Interviewer: The binder covers a helix, a neighbouring strand and nearby loops on a bacterial DUF4160 domain-containing protein.

The target's sequence is MPTILRKDGFRVIIYFDDHLPSHVHVLNADSEVKISLGDDSTPPEMIEYRGKRSVAIWALELVTSHQRKLLEA

The starting 92-residue minibinder is NAFTRFLARMVRVARTSNVSERVRRGTIRFVRFADADDRDHGQSRAQKIRNAQALARGARYLIARTSHPLLRWMLKQQATIYADDVKMDRAA

Here is the predicted structure of the unmutated complex.
């Protein structure tokens, strides 16, 4: 799966799961955050995280700001 | 940092939204606890687990009593963080 975004030491690797509601994974050196994308009426939600709390929230905010674009892919 | 800013936003939402006094005061108390927990780097591993469990319970309590969509969503994200903190600390 390709890296879609690389910023400030973060690697954003976005995978789509055709069997279940769309999910993305956001990673950096010490954290991994799994976020459901939601849909037109449902905001993204954190499914699980490992690592730093600040990275988890940052990842959630990043996915939220790009929800529409990510759903169209 | 993004976590601390998220907590501050929760307080602002609780203060400016049409929520019950129970939810408003409970959210402010929750955020105060969460902020203190986040700043305390000297906690034992056992204490970190106990705090995360208490914060997860507090978040779930407020979620059950909050109908405001944004505040409820914010509390859900907090509940997930603390539940995973318990899982992560137990695995380590």
């Amino acid at each position: 799966m390709p890296t879609i975004l690389r910023k400030d030491g973060f690697r954003v690797i976005i995978y789509f799961d055709d069997h279940l509601p769309s999910h993305v994974h956001v990673l950096n050196a010490d954290s991994e955050v799994k976020i459901s994308l939601g849909d037109d009426s449902t905001p993204p939600e954190m499914i699980e995280y490992r690592g730093k709390r600040s990275v988890a929230i940052w990842a959630l905010e990043l996915v939220t700001s790009h929800q529409r674009k990510l759903l169209e892919a | 940092n993004a976590f601390t800013r998220f907590l501050a936003r929760m307080v602002r939402v609780a203060r400016t939204s049409n929520v019950s006094e129970r939810v408003r005061r409970g959210t402010i108390r929750f955020v105060r606890f969460a902020d203190a927990d986040d700043r305390d780097h000297g906690q034992s591993r056992a204490q970190k687990i106990r705090n995360a469990q208490a914060l997860a319970r507090g978040a779930r309590y407020l979620i059950a009593r909050t109908s405001h969509p944004l505040l409820r969503w914010m509390l859900k994200q907090q509940a997930t963080i603390y539940a995973d903190d318990v899982k992560m600390d137990r695995a380590a």

How do they meet?

Designer: The binder's fourth helix follows the target's strand, Glu45 to Arg50. Its first helix rests around target Ile57, and its second offers two aspartates to target Arg53. All structures and binding effects here are computed, not measured.

Interviewer: If Glu21→Asp/Thr27→Val/Asp84→Ser goes into the binder, is the complex more or less stable?

Designer: More stable, by prediction, so this becomes the running best. Binder positions 21 and 27 make no lasting target contact. Ser84 keeps the hydrogen bond to target Tyr49's backbone but leaves Glu48, while binder Thr80 gains target Ile47. Removing an acid beside Glu48 may ease repulsion, though no swap can take sole credit.

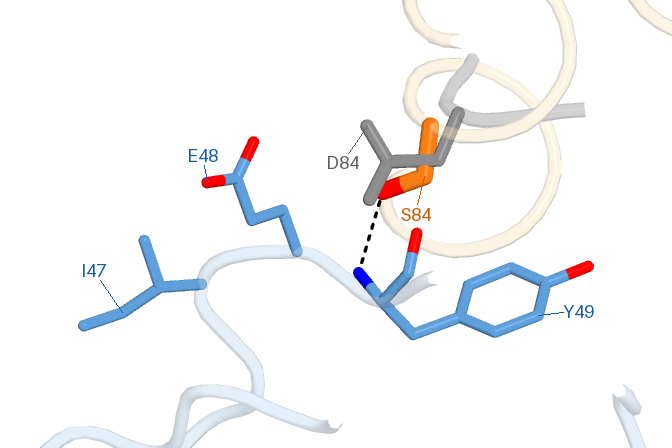
Asp84→Ser is shown near target Ile47, Glu48 and Tyr49, with the old side chain gray, the new one orange and target residues blue. Each close-up shows one of several predicted models, with close polar atoms joined by dashes; only those that persist from model to model count as bonds in the text.

Interviewer: Can you tell me whether Gln77→Arg damages the interface?

Designer: Yes, predicted binding suffers badly. Binder Gln77 hydrogen-bonds to target Met46's backbone and leans on Leu60. With arginine, no reliable bound arrangement emerges; perhaps a long, charged side chain fits poorly beside these nonpolar residues.

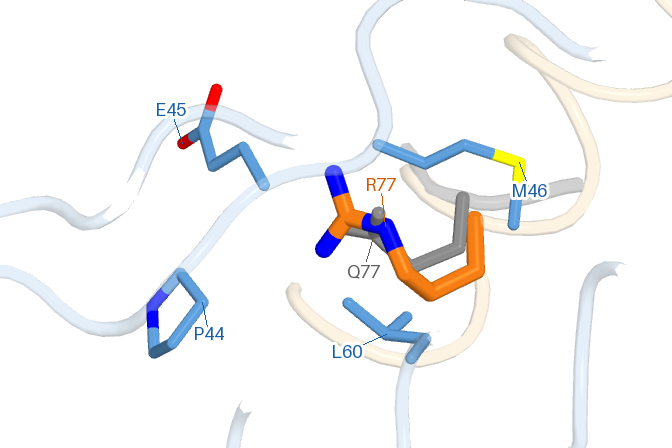
Gln77→Arg is shown near target Met46 and Leu60.

Interviewer: If Phe6→Trp is made, does binding suffer?

Designer: No, it is expected to hold steady. The larger ring on the first helix keeps target Ile57 and reaches Leu60 and Glu61, but the added contact brings no clear benefit, so Phe6 stays.

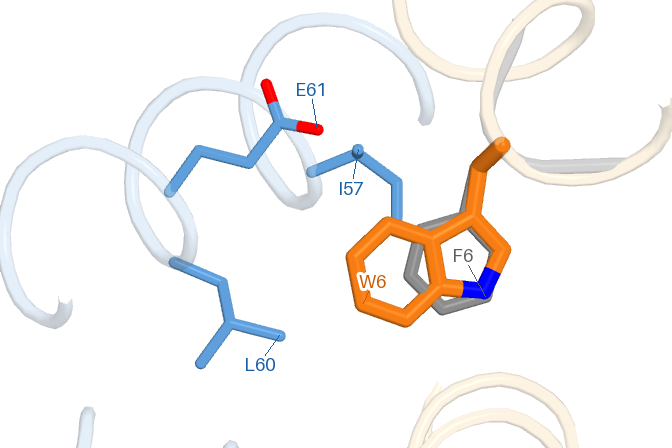
Phe6→Trp is shown with target Ile57, Leu60 and Glu61.

Interviewer: Does Phe3→Asn/Trp73→Leu/Gln77→Trp make the binder stickier?

Designer: No, less sticky, as modelled. Asn3 trades target Arg53 and Ser54 for Ile57. Leu73 keeps target Pro43 but loses Leu60 and the bond to Pro44's backbone, which Trp77 takes up instead of bonding to Met46. Losing the original aromatic rings may hurt, but this step cannot separate the causes.

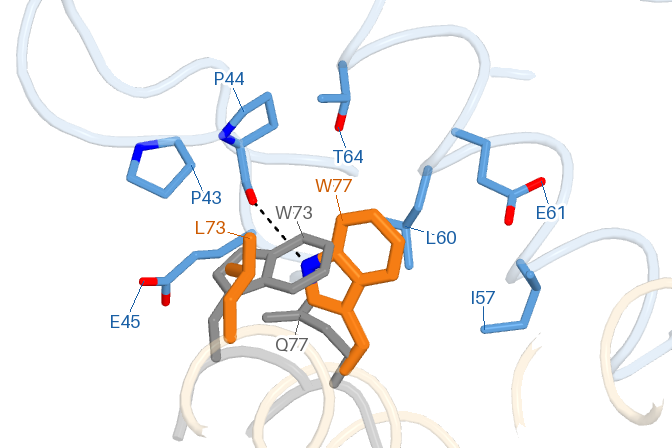
Gln77→Trp and Trp73→Leu appear beside target Pro43, Pro44 and Leu60.

Interviewer: With Lys76→Tyr/Asp85→Ile/Lys87→Leu, is the complex more or less stable?

Designer: Less stable, the prediction says. These fourth-helix swaps remove Asp85's salt bridge to target Arg53 and hydrogen bond to Tyr49, Lys87's bridge to target Glu48, and Lys76's faint contact with target Glu45. Uncharged replacements plausibly suit this charged surface less well.

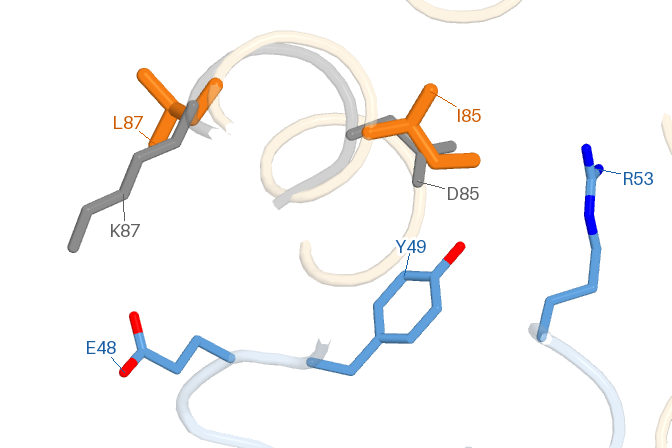
Asp85→Ile and Lys87→Leu appear with target Glu48, Tyr49 and Arg53.

Interviewer: Does Phe6→Trp/Asp38→Trp/Tyr82→Trp damage the interface?

Designer: No, predicted binding holds, and the running best stands. Trp6 adds target Leu60. Trp38 gives up a salt bridge to target Arg53, while Trp82 lies against that arginine as tyrosine does. Elsewhere, a bridge to target Glu45 forms and one to Glu61 breaks, so gains and losses may cancel.

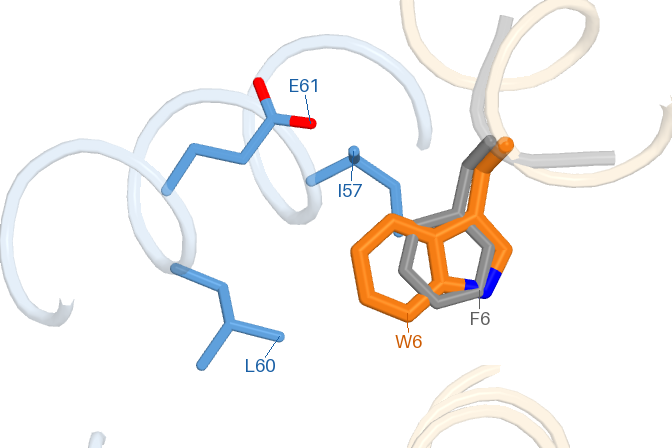
Phe6→Trp is drawn beside target Ile57, Leu60 and Glu61.

Interviewer: Would binding suffer with Ala2→Tyr?

Designer: No, it is computed to hold steady. At the start of the first helix, tyrosine keeps target Ile57 and Trp58 and adds Ser54 and Glu61, while binder Phe3 loses Ser54. The swap is not kept.

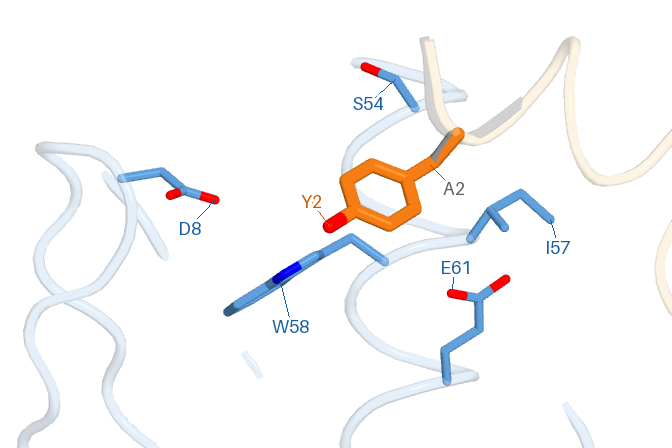
Ala2→Tyr is shown with target Ser54, Ile57, Trp58 and Glu61.

Interviewer: Does Gln77→Ala make the binder stickier?

Designer: Yes, stickier by prediction, and it joins the running best. Alanine gives up glutamine's hydrogen bond and only grazes target Met46 and Leu60. However, binder Thr80 now bonds to Met46's backbone, binder Trp73 reaches target Thr64, and binder Lys76 pairs with target Glu45. A small, helix-favoring residue may let its neighbours settle closer.

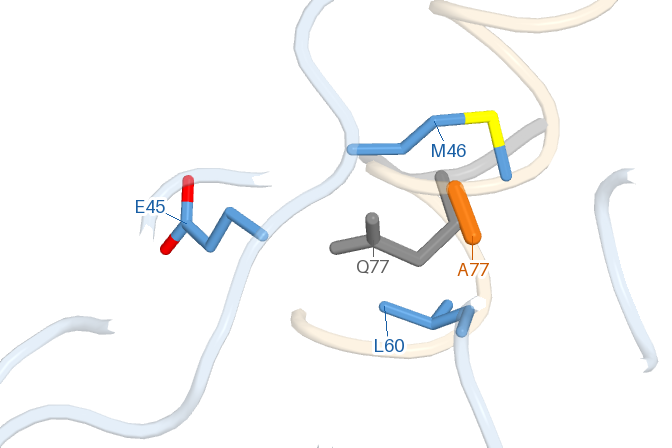
Gln77→Ala is shown near target Glu45, Met46 and Leu60.

Interviewer: If Ile81→Asp/Tyr82→Asp/Ser84→Trp goes in, is the complex more or less stable?

Designer: Far less stable, as modelled, with no trustworthy placement of the binder. In the running best, Ile81 nestles among target Met46, Tyr49, Arg53, Ala56 and Ile57, with Tyr82 against target Arg53 and Ser84 against target Tyr49. Burying a charge or crowding the strand could each explain the drop.

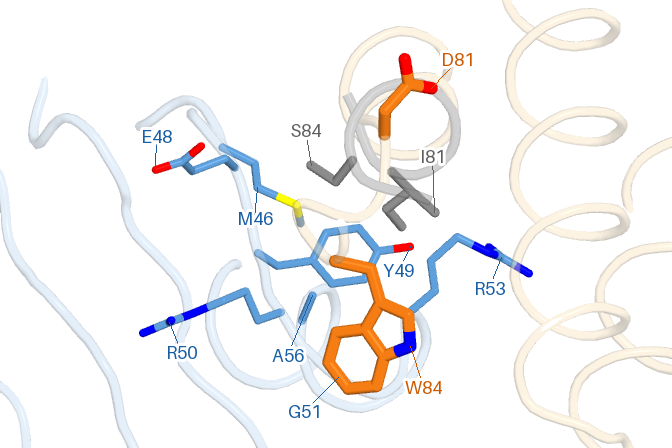
Ile81→Asp and Ser84→Trp appear near target Met46, Tyr49 and Arg53.

Interviewer: Can you say whether Phe3→Leu harms the interface?

Designer: It is expected to do no harm, though it gains nothing and is set aside. Leucine still covers target Arg53 but loses Ser54, and binder Ala2 slips off target Trp58. A ring seems optional here.

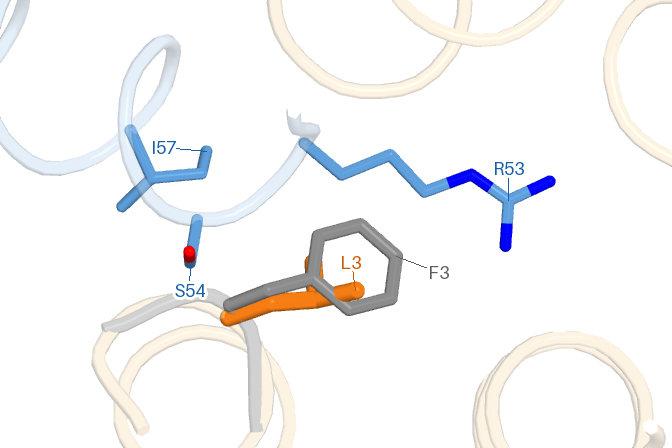
Phe3→Leu is shown with target Arg53, Ser54 and Ile57.

Interviewer: If the binder gets Gln47→Arg, does binding suffer?

Designer: No, predicted binding is level. This position is on the third helix, where neither side chain keeps contact with the target. Glutamine stays.

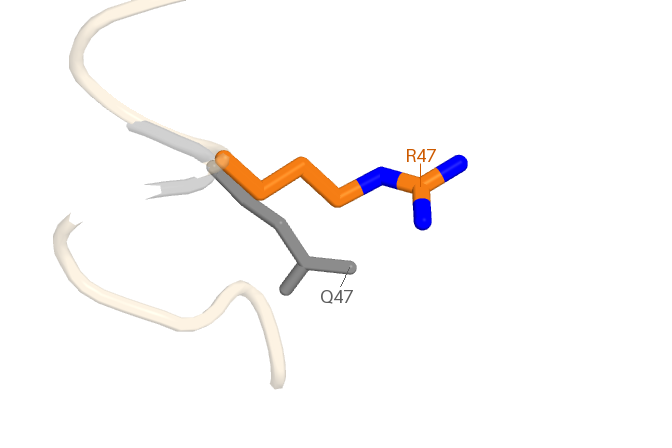
Gln47→Arg is shown with no target residue near enough to draw.

Interviewer: Does Asp38→Asn/Ala77→Asn/Ser84→Thr make it stickier?

Designer: No, far less sticky, by prediction. Asn38 loses the salt bridge to target Arg53, and Thr84 the bond to target Tyr49's backbone. Asn77 bonds to target Met46's backbone, but the contacts that binder Trp73, Lys76 and Thr80 gain with alanine vanish. The damage may be cumulative.

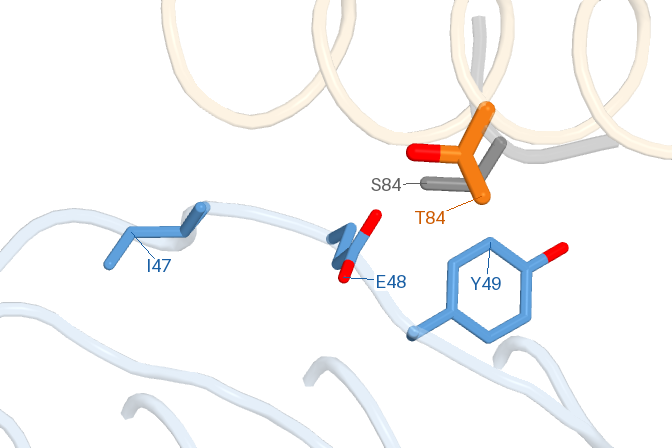
Ser84→Thr is drawn beside target Ile47, Glu48 and Tyr49.

Interviewer: With Phe3→Trp/Phe6→Leu/Lys87→Arg, is the complex more or less stable?

Designer: About equally stable, as computed, so nothing carries forward. Each position keeps its target partners: Arg53 and Ser54 for Trp3, Ile57 for Leu6, and Glu48 for Arg87. Preserving nonpolar character or charge seems enough, despite some contacts lost elsewhere.

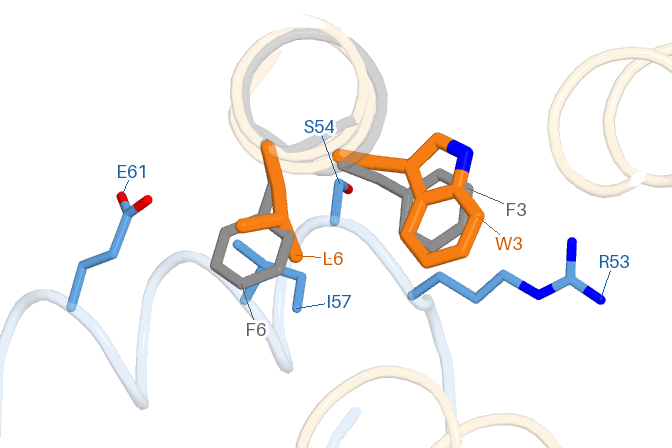
Phe3→Trp and Phe6→Leu appear with target Arg53, Ser54 and Ile57.

Interviewer: Does Ala2→Arg damage the interface?

Designer: No, modelled binding holds. Arginine keeps target Trp58, leaves Ile57 and forms a salt bridge with Glu61, which binder Arg9 then loses. One bridge apparently just replaces another, and Ala2 stays.

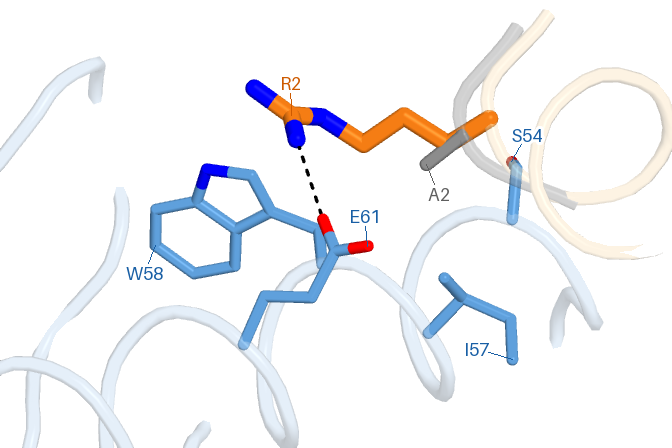
Ala2→Arg is shown near target Ile57, Trp58 and Glu61.

Interviewer: If Phe6→Leu/Asp38→Asn/Met88→Leu is made, does binding suffer?

Designer: Yes, it is predicted to suffer. Leu6 still meets target Ile57, but Asn38 loses the bridge to target Arg53, and Leu88 keeps target Arg50 while losing Tyr49. Since Leu6 is tolerated in another combination, suspicion falls on the other two, without proof.

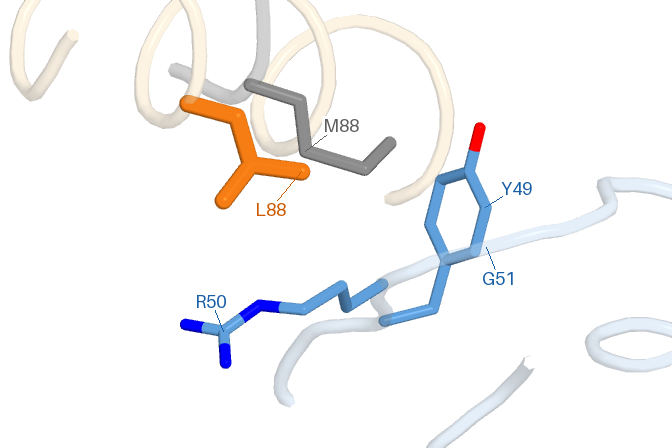
Met88→Leu is shown with target Tyr49, Arg50 and Gly51.

Interviewer: Does Ala2→Gln/Phe3→Tyr/Ala77→Asn make the binder stickier?

Designer: No, less sticky, as modelled. Gln2 keeps alanine's partners, and Tyr3 trades target Ser54 for Ile57. Asn77 again bonds to target Met46's backbone in place of binder Thr80, and the contacts with target Glu45 and Thr64 disappear. That repetition suggests asparagine contributes.

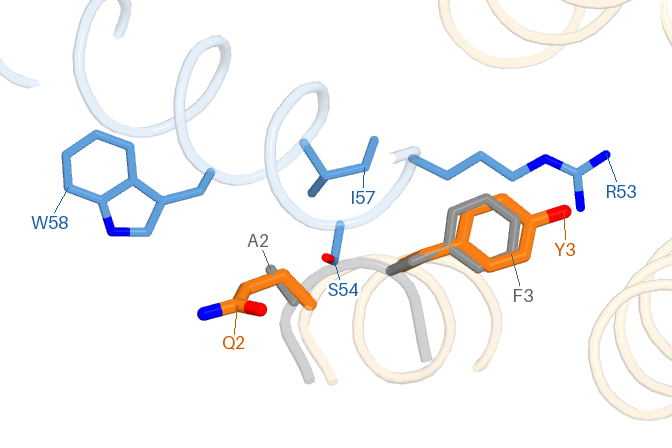
Ala2→Gln and Phe3→Tyr appear with target Arg53, Ser54, Ile57 and Trp58.

Interviewer: With Ala2→Gln alone, is the complex more or less stable?

Designer: About equally stable, by prediction, and it is not kept. Glutamine rests on target Ile57 and Trp58 just as alanine does, which points to Tyr3, Asn77 or the combination for the previous step's loss.

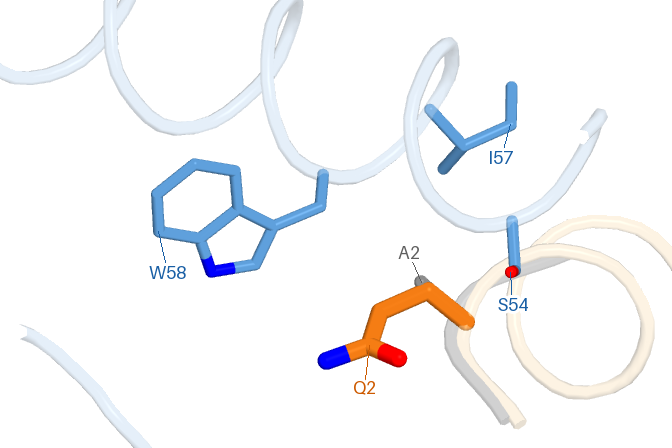
Ala2→Gln is drawn beside target Ser54, Ile57 and Trp58.

Interviewer: Which design comes out best overall?

Designer: The one carrying Glu21→Asp/Thr27→Val/Gln77→Ala/Asp84→Ser. It is predicted to bind far better than the start, with a confidently modelled interface.

Its sequence is NAFTRFLARMVRVARTSNVSDRVRRGVIRFVRFADADDRDHGQSRAQKIRNAQALARGARYLIARTSHPLLRWMLKAQATIYASDVKMDRAA

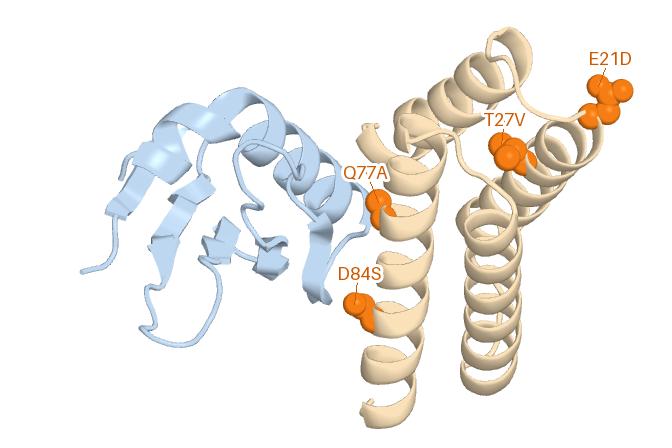
The whole final complex shows the target in pale blue, the binder in pale orange and the changed side chains as orange spheres.

Interviewer: What does this target want from a binder?

Designer: The predictions favor a helix lying close along the target's strand. On the binder, that means alanine at 77, large nonpolar side chains at Trp73, Ile81 and Met88, and small hydroxyl-bearing ones at Thr80 and Ser84, where hydrogen bonds reach the target's backbone. They also favor complementary charges: binder Asp37, Asp38 and Asp85 around target Arg53, and binder Lys76 and Lys87 facing target Glu45 and Glu48. Of these positions, only 77 is changed alone; the rest is inferred from contacts and grouped swaps.

Binder positions 2, 3 and 6 tolerate several side chains, but extra bulk there brings no predicted gain. The predictions argue against larger residues at 77, charge at 81, bulk at 84, and stripping away salt bridges without compensation.